Designing a minibinder against a chromosome initiation inhibitor

The target is a chromosome initiation inhibitor from Gammaproteobacteria.

Target sequence: MADYLGRVDYLCVASPSFIKRYFSQGVNRETLMKAPAVAYDQHDKMHQKFVNQHFNIMRGNILKHTVRSSEAFVKLAVAGVAYCLIPKLQIQDELESGALIELTPNILLSHQIYWHHWQLESGVLSEVSDAIIGHARQFLPQ

Starting binder sequence: RTTVYIYLSPSPPPFDDDDDDDVVVVVVDVDDDDDDDFEIEIEGYNNPFLVLLLRRFLRRFQRWRRRRR

Predicted complex (target, then binder):
Amino acid sequence: MADYLGRVDYLCVASPSFIKRYFSQGVNRETLMKAPAVAYDQHDKMHQKFVNQHFNIMRGNILKHTVRSSEAFVKLAVAGVAYCLIPKLQIQDELESGALIELTPNILLSHQIYWHHWQLESGVLSEVSDAIIGHARQFLPQ
Amino acid sequence: RTTVYIYLSPSPPPFDDDDDDDVVVVVVDVDDDDDDDFEIEIEGYNNPFLVLLLRRFLRRFQRWRRRRR
């Protein structure tokens, strides 16, 4: 069984100082290939998918470092070390303060998230499932 | 102890071949003697934001359940 939970929108962001250093001439295929990026790890296909779909950048043509901590993502981006693809929900404060700025307004990667479960017969398992569905639908944009 | 496998996926069924890489698996071990005593393990590290979301929702559920007492 699958219950739809909501949408996670990923934004391509960087700090103002990083933008001044690498994107003063604009955000395009050439500047995205030159600027250092941070991705989650070697298995993080989202960054590669984003740059391929929207900028026609092929695998291996990004100067990419990997970091296995989502908190470190935000810190590295804010520090002006790299640009990265981060869930909007994770960086609301940074977007509001201007510590992070969207590089590609109106271009994002969106995941629709589903909760997949067996047919649940026990009360506790049903309670866990219902709580996750309810909390997710309250928290995530639909 | 009862073990159940539940998972988060960015894909609805039927699946696209390209969508199955971002699965986070939840393993729920329920203590047969106590409905309030269960453990949840999270497996799958391909999408760490989904792991954080799941942990957020589960911690909120566990706090809510304890307050009912």

No experiment stands behind the structures or binding outcomes described here; all are computed predictions.

Mutant 1. The bottom line on E39R is that predicted binding is essentially unaffected. The binder's Glu39, in its third strand, makes no consistent contact with the target, and neither does arginine in its place. Reversing a charge probably matters little when it has no partner across the interface. The starting design remains the current lead.

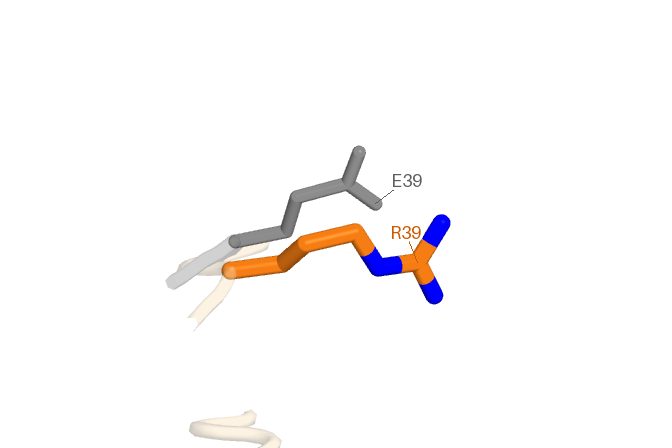
Close-up of E39R, with the old side chain gray and the new one orange; target residues, blue in these close-ups, are too distant to appear here. Dashes in these pictures mark polar contacts in a single prediction; some don't hold up in repeat predictions, and the text doesn't count them.

Mutant 2. Together, R56S and L58F appear neutral for predicted binding. Both sit in the binder's helix, where Arg56 rests against the target's Phe139 and Leu58 against its Ile132. Serine shortens one side chain and phenylalanine enlarges the other, but the mutant cannot be placed reliably on the target, so its contacts offer no explanation. Neither replacement is kept.

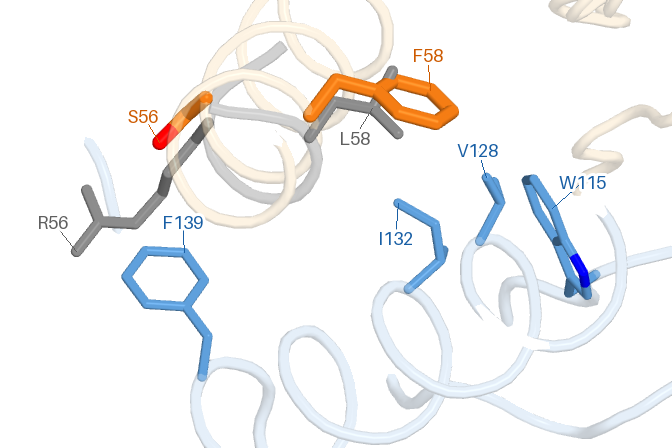
R56S and L58F with the target's Trp115, Val128, Ile132 and Phe139.

Mutant 3. In the L52H variant, the modelled interaction with the target is preserved. Leu52, in the binder's helix, only grazes the target's Ser70 and Glu71, and histidine does the same. So slight a contact seems indifferent to a more polar side chain. The current lead stays.

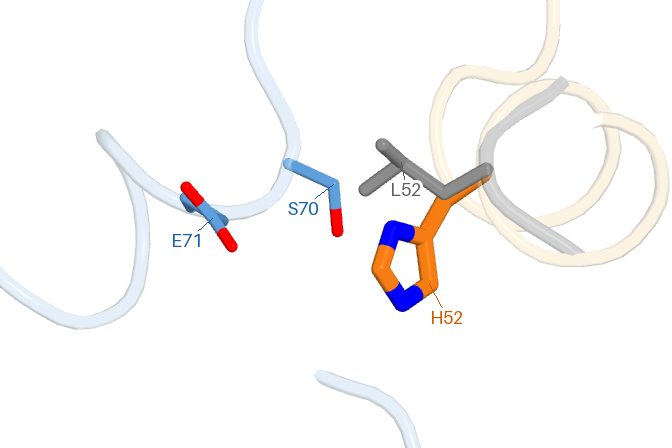
L52H beside the target's Ser70 and Glu71.

Mutant 4. Combining L8F with R56A makes predicted binding little different. In the current lead, Leu8 of the first strand lies against the target's Ile113 and Trp115, while Arg56 meets the target's Phe139. The mutant's binding geometry is uncertain, so we cannot tell whether the larger ring fits at position 8. Both replacements are dropped, though Arg56 has again been removed with no evident net cost.

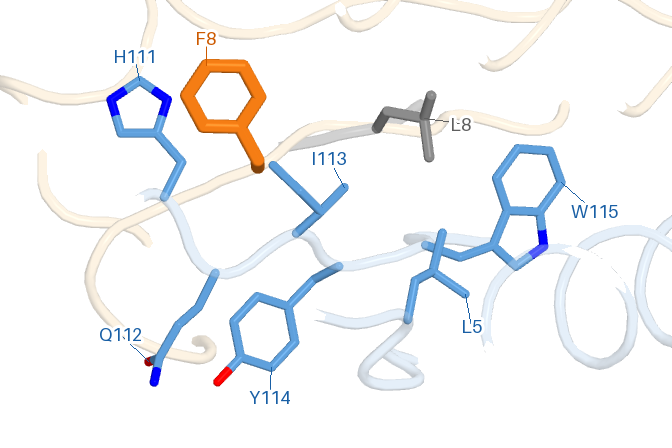
L8F, with the mutant laid onto the earlier design's pose, near the target's Ile113, Tyr114 and Trp115.

Mutant 5. Carrying L54A and F61Y, the binder is expected to bind about as before. In its helix, Leu54 contacts the target's Trp115, and Phe61 lies across the target's Glu127, Val128 and Ala131. Alanine removes hydrophobic surface and tyrosine adds a hydroxyl, but no dependable model of the complex shows how either is accommodated. The current lead is unchanged.

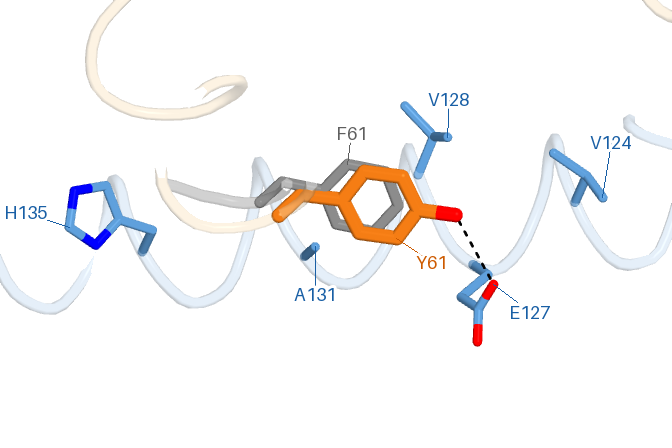
F61Y near the target's Glu127, Val128 and Ala131.

Mutant 6. Introduced into the current lead, S11Y and P12L do not appreciably alter predicted binding. Both are in the loop after the first strand. Position 11 hydrogen-bonds to the target's His116 through its backbone, which tyrosine can do as well as serine. Leucine takes over proline's contact with the target's Tyr114, and elsewhere the binder's Phe49 picks up the target's Leu89. The existing interactions survive, which may explain the tie, and the pair is not kept.

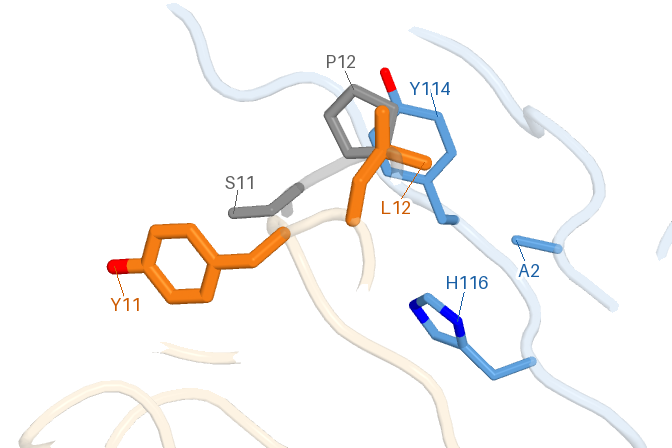
S11Y and P12L with the target's Ala2, Tyr114 and His116.

Mutant 7. For Y7R, the upshot is much the same predicted binding. Tyr7, in the binder's first strand, forms a backbone-to-backbone hydrogen bond with the target's His116 and also leans against that residue. Arginine keeps both interactions. Strand pairing uses main-chain atoms, and a long side chain can apparently stand in for the ring. Tyr7 stays.

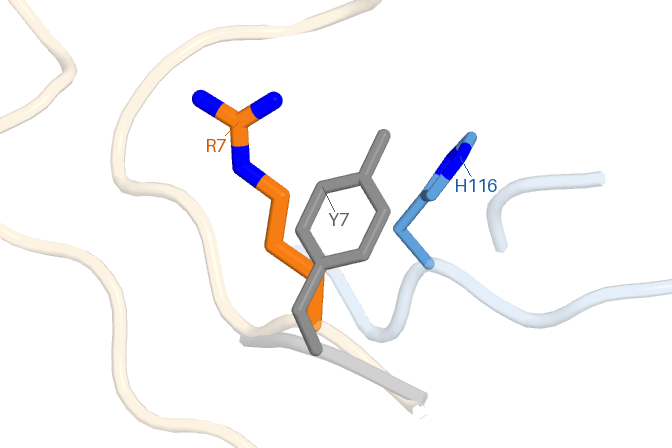
Y7R next to the target's His116.

Mutant 8. The pair V4I and D22E appears to leave modelled binding about where it was. In the first strand, isoleucine sits on the target's Leu125 just as valine does. In the second, Asp22 skims the target's His111, and the longer glutamate also brushes its Met46. These conservative replacements add nothing substantial and are set aside.

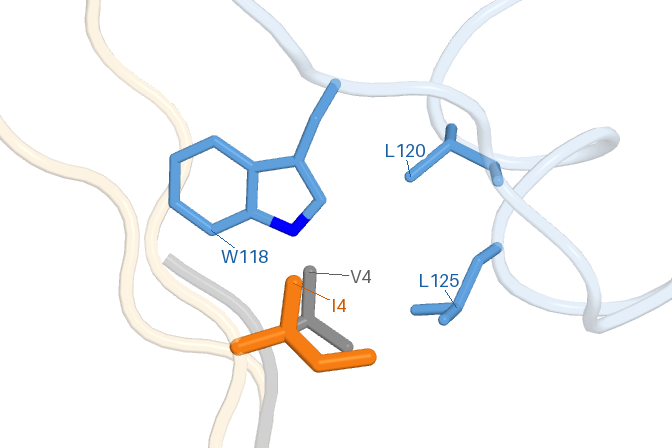
V4I with the target's Trp118, Leu120 and Leu125.

Mutant 9. In the variant with L54Y and R65I, the predicted interaction is weakened. In the current lead's helix, Leu54 touches the target's Trp115 and Arg65 forms a salt bridge with the target's Glu127. Isoleucine cannot make that bridge, and tyrosine may be too bulky for a site where alanine was tolerated in mutant 5. With no trustworthy pose and both positions changed, the cause stays open. The pair is rejected.

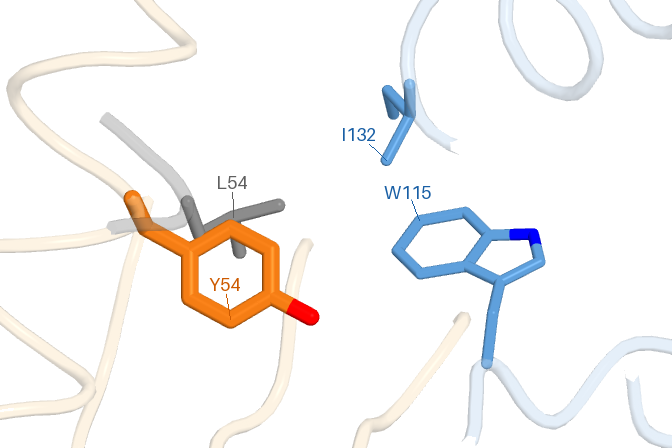
L54Y near the target's Trp115 and Ile132.

Mutant 10. I6F makes predicted binding much stronger. Ile6, in the binder's first strand, contacts the target's Trp115 and His117. Phenylalanine keeps these and reaches the target's Leu120 and Ser129 as well, suggesting that the ring fills space that isoleucine leaves empty. Elsewhere, the binder's Ser9 and Arg60 gain hydrogen bonds to the target's His116 and Gln138, respectively, and its Arg65 settles against the target's Val124. Because this is a lone replacement, the gain can be assigned to it. This mutant becomes the current lead.

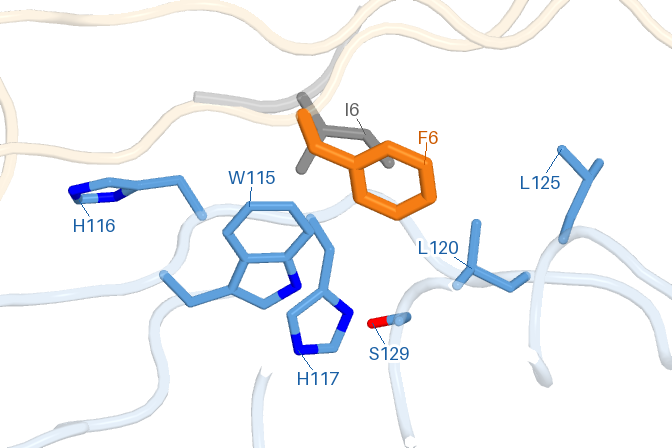
I6F among the target's Trp115, His117, Leu120, Leu125 and Ser129.

Mutant 11. With V4T and W64E, the binder is predicted to bind more readily. Threonine, similar in shape to valine, keeps the first strand's contact with the target's Leu125. In the helix, Trp64 hardly reaches the target's Glu127, whereas Glu64 hydrogen-bonds to the target's His135. The binder's Arg60 now bonds to that histidine too, while its Arg65 leaves the target's Val124. The new polar contacts are a plausible source of the gain, though neither replacement is tested alone. Both enter the current lead.

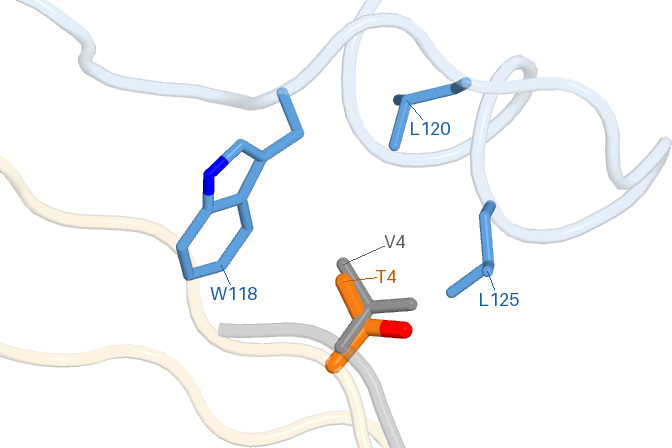
V4T with the target's Trp118, Leu120 and Leu125.

Mutant 12. Placed in the current lead, V30K and F38E severely impair predicted binding. Val30, in the second strand, covers the target's Val124 and Leu125, but lysine finds no lasting contact. In the third strand, glutamate still touches the target's Val124, offering a charged group in place of the ring of Phe38. The binder's Ser9 also loses its bond to the target's His116, and its Phe49 loses Leu89, although its Leu54 regains Trp115. Putting charges on a hydrophobic patch probably accounts for the loss, but the blame cannot be divided. Both are discarded.

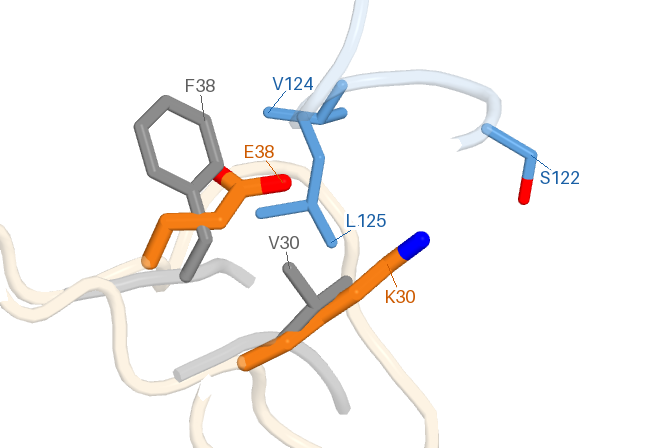
V30K and F38E with the target's Ser122, Val124 and Leu125.

Mutant 13. The net result of P10T and D21V is improved predicted binding. Both are loop positions. Threonine keeps proline's contact with the target's His111, while valine gives up the salt bridge from Asp21 to the target's Lys45. That lysine also loses the binder's Asp18 but pairs with its Asp19 instead. The binder's Ser11 and Asn47 recover hydrogen bonds seen in the starting design, to the target's His116 and Tyr10. The loops may settle more favorably, though neither replacement can be credited alone. This mutant is the new current lead.

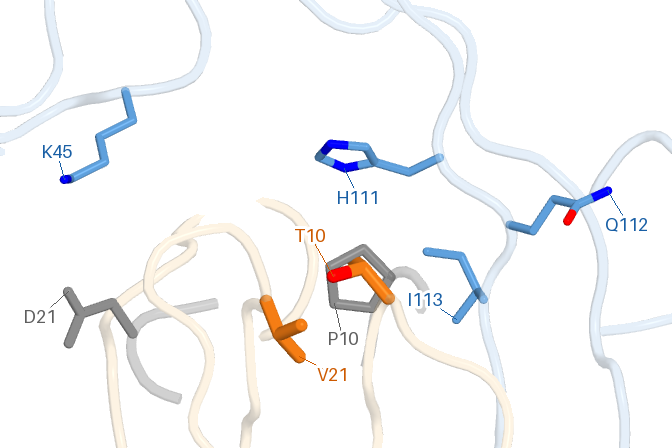
P10T and D21V with the target's Lys45, His111, Gln112 and Ile113.

Mutant 14. L52A appears neutral in the predictions. The binder's Leu52 lies at the fringe of the target's Ser70, Glu71 and Gln90, and alanine retains only a faint touch on Ser70. The binder's Phe49 trades the target's Val8 for Tyr10, Ser70 and Phe73, and the bridge from Asp19 to the target's Lys45 disappears. These shifts may offset one another. Leu52 stays.

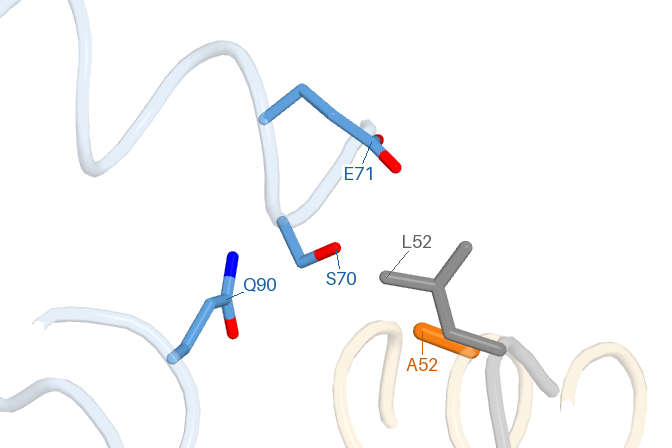
L52A near the target's Ser70, Glu71 and Gln90.

Mutant 15. In the T10H variant, the computed interaction is weakened. Histidine in this binder loop still contacts the target's His111, as threonine does. However, the binder's Asp19 loses its salt bridge to the target's Lys45, and its Asn47 loses the hydrogen bond to the target's Tyr10. The larger side chain may shift the binder enough to disturb distant contacts, though mutant 14 lost the same bridge without a penalty. Thr10 is retained.

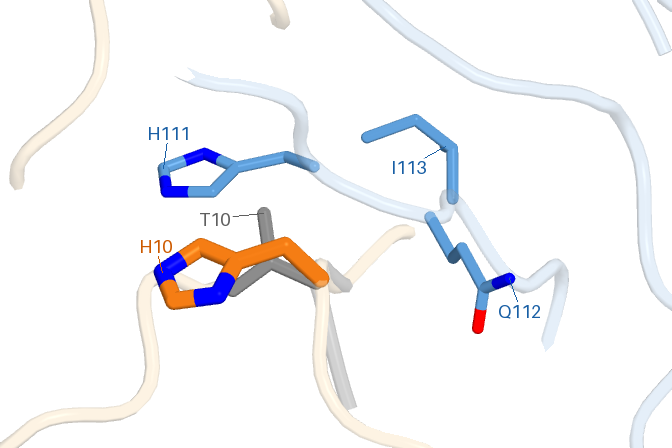
T10H beside the target's His111, Gln112 and Ile113.

Mutant 16. D16S with R65W makes no real difference to expected binding. Loop position 16 has no stable target contact as either aspartate or serine. In the helix, tryptophan exchanges the salt bridge of Arg65 for packing against the target's Val124 and Glu127. The bridge therefore looks replaceable, at least by a broad side chain that lies on the surface. The current lead stands.

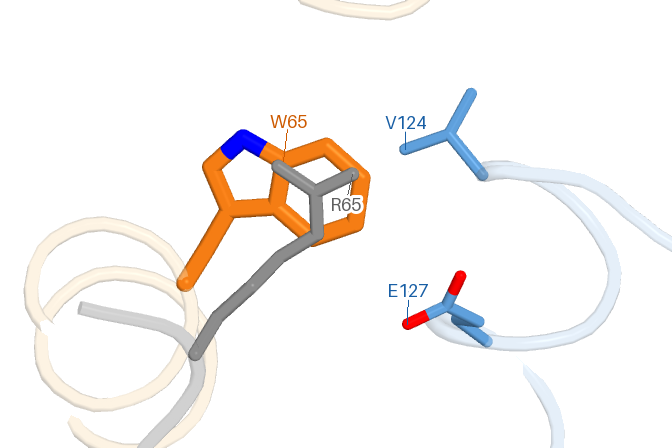
R65W with the target's Val124 and Glu127.

Mutant 17. Bearing L52E and L58I, the binder is modelled to bind much as before. In the helix, Glu52 brings a negative charge close to the target's Glu71, and Ile58 makes only glancing contact with the target's Ile132, where leucine rests firmly. The binder's Ile40 gains a contact with the target's Val128, which may compensate. Position 52 again seems forgiving, perhaps because it is peripheral. Neither replacement is carried forward.

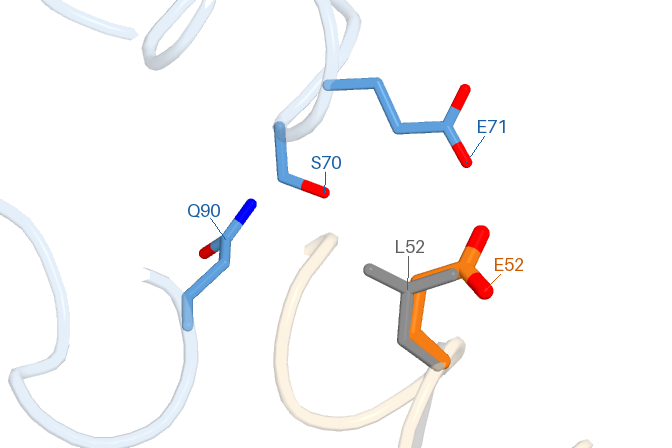
L52E near the target's Ser70, Glu71 and Gln90.

Mutant 18. Built into the current lead, T10D and E64F impair predicted binding. Aspartate keeps the loop's contact with the target's His111 and adds a hydrogen bond to it. In the helix, Phe64 has no persistent partner, and the bonds from both Glu64 and Arg60 to the target's His135 vanish, although the backbone of the binder's Phe57 gains one. Losing these side-chain bonds is a likely cause, consistent with mutant 11, but a cost from Asp10 cannot be excluded. The pair is rejected.

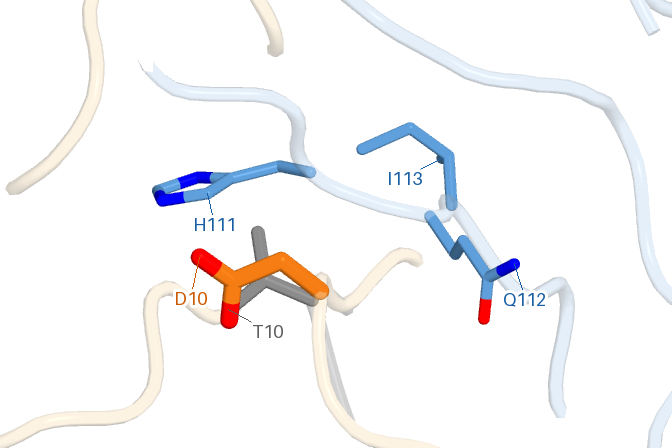
T10D with the target's His111, Gln112 and Ile113.

The best design overall is mutant 13, which carries V4T, I6F, P10T, D21V and W64E. It is predicted to bind far better than the starting design, and its interface is modelled with confidence.

Final binder sequence: RTTTYFYLSTSPPPFDDDDDVDVVVVVVDVDDDDDDDFEIEIEGYNNPFLVLLLRRFLRRFQRERRRRR

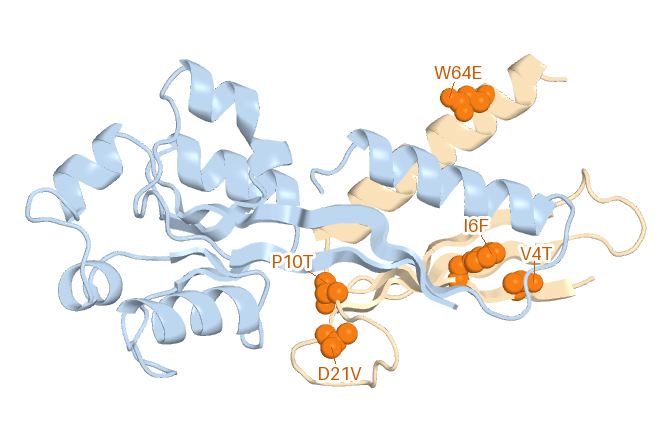
The whole final complex, with the target pale blue, the binder pale orange and side chains that differ from the start as orange spheres.

What does this target want from a binder? The predictions favor a strand that pairs with the target's Tyr114 and His116 through the backbone at binder positions 9 and 7, with Leu8 against the target's Ile113 and Trp115. The clearest preference is for phenylalanine at position 6, reaching from the target's Trp115 and His117 to Leu120, Leu125 and Ser129. The target's Val124 and Leu125 appear to want hydrophobic cover from the binder's Val30 and Phe38, while a small branched residue suffices at position 4.

Along the binder's helix, the modelled interface rests on hydrophobic side chains: Phe49 near the target's Pro87, Leu53 and Phe57 on its Phe139, Leu58 on its Ile132, and Phe61 on its Val128. Beside them, the predictions favor polar partners for the target's His135 and Gln138, supplied by the binder's Glu64 and Arg60. Threonine is favored over histidine at position 10, whereas positions 39 and 52 and the side chain at 7 look tolerant.

Above all, the predictions argue against putting charges at positions 30 and 38 together. They also disfavor tyrosine at 54 combined with isoleucine at 65, and aspartate at 10 combined with phenylalanine at 64.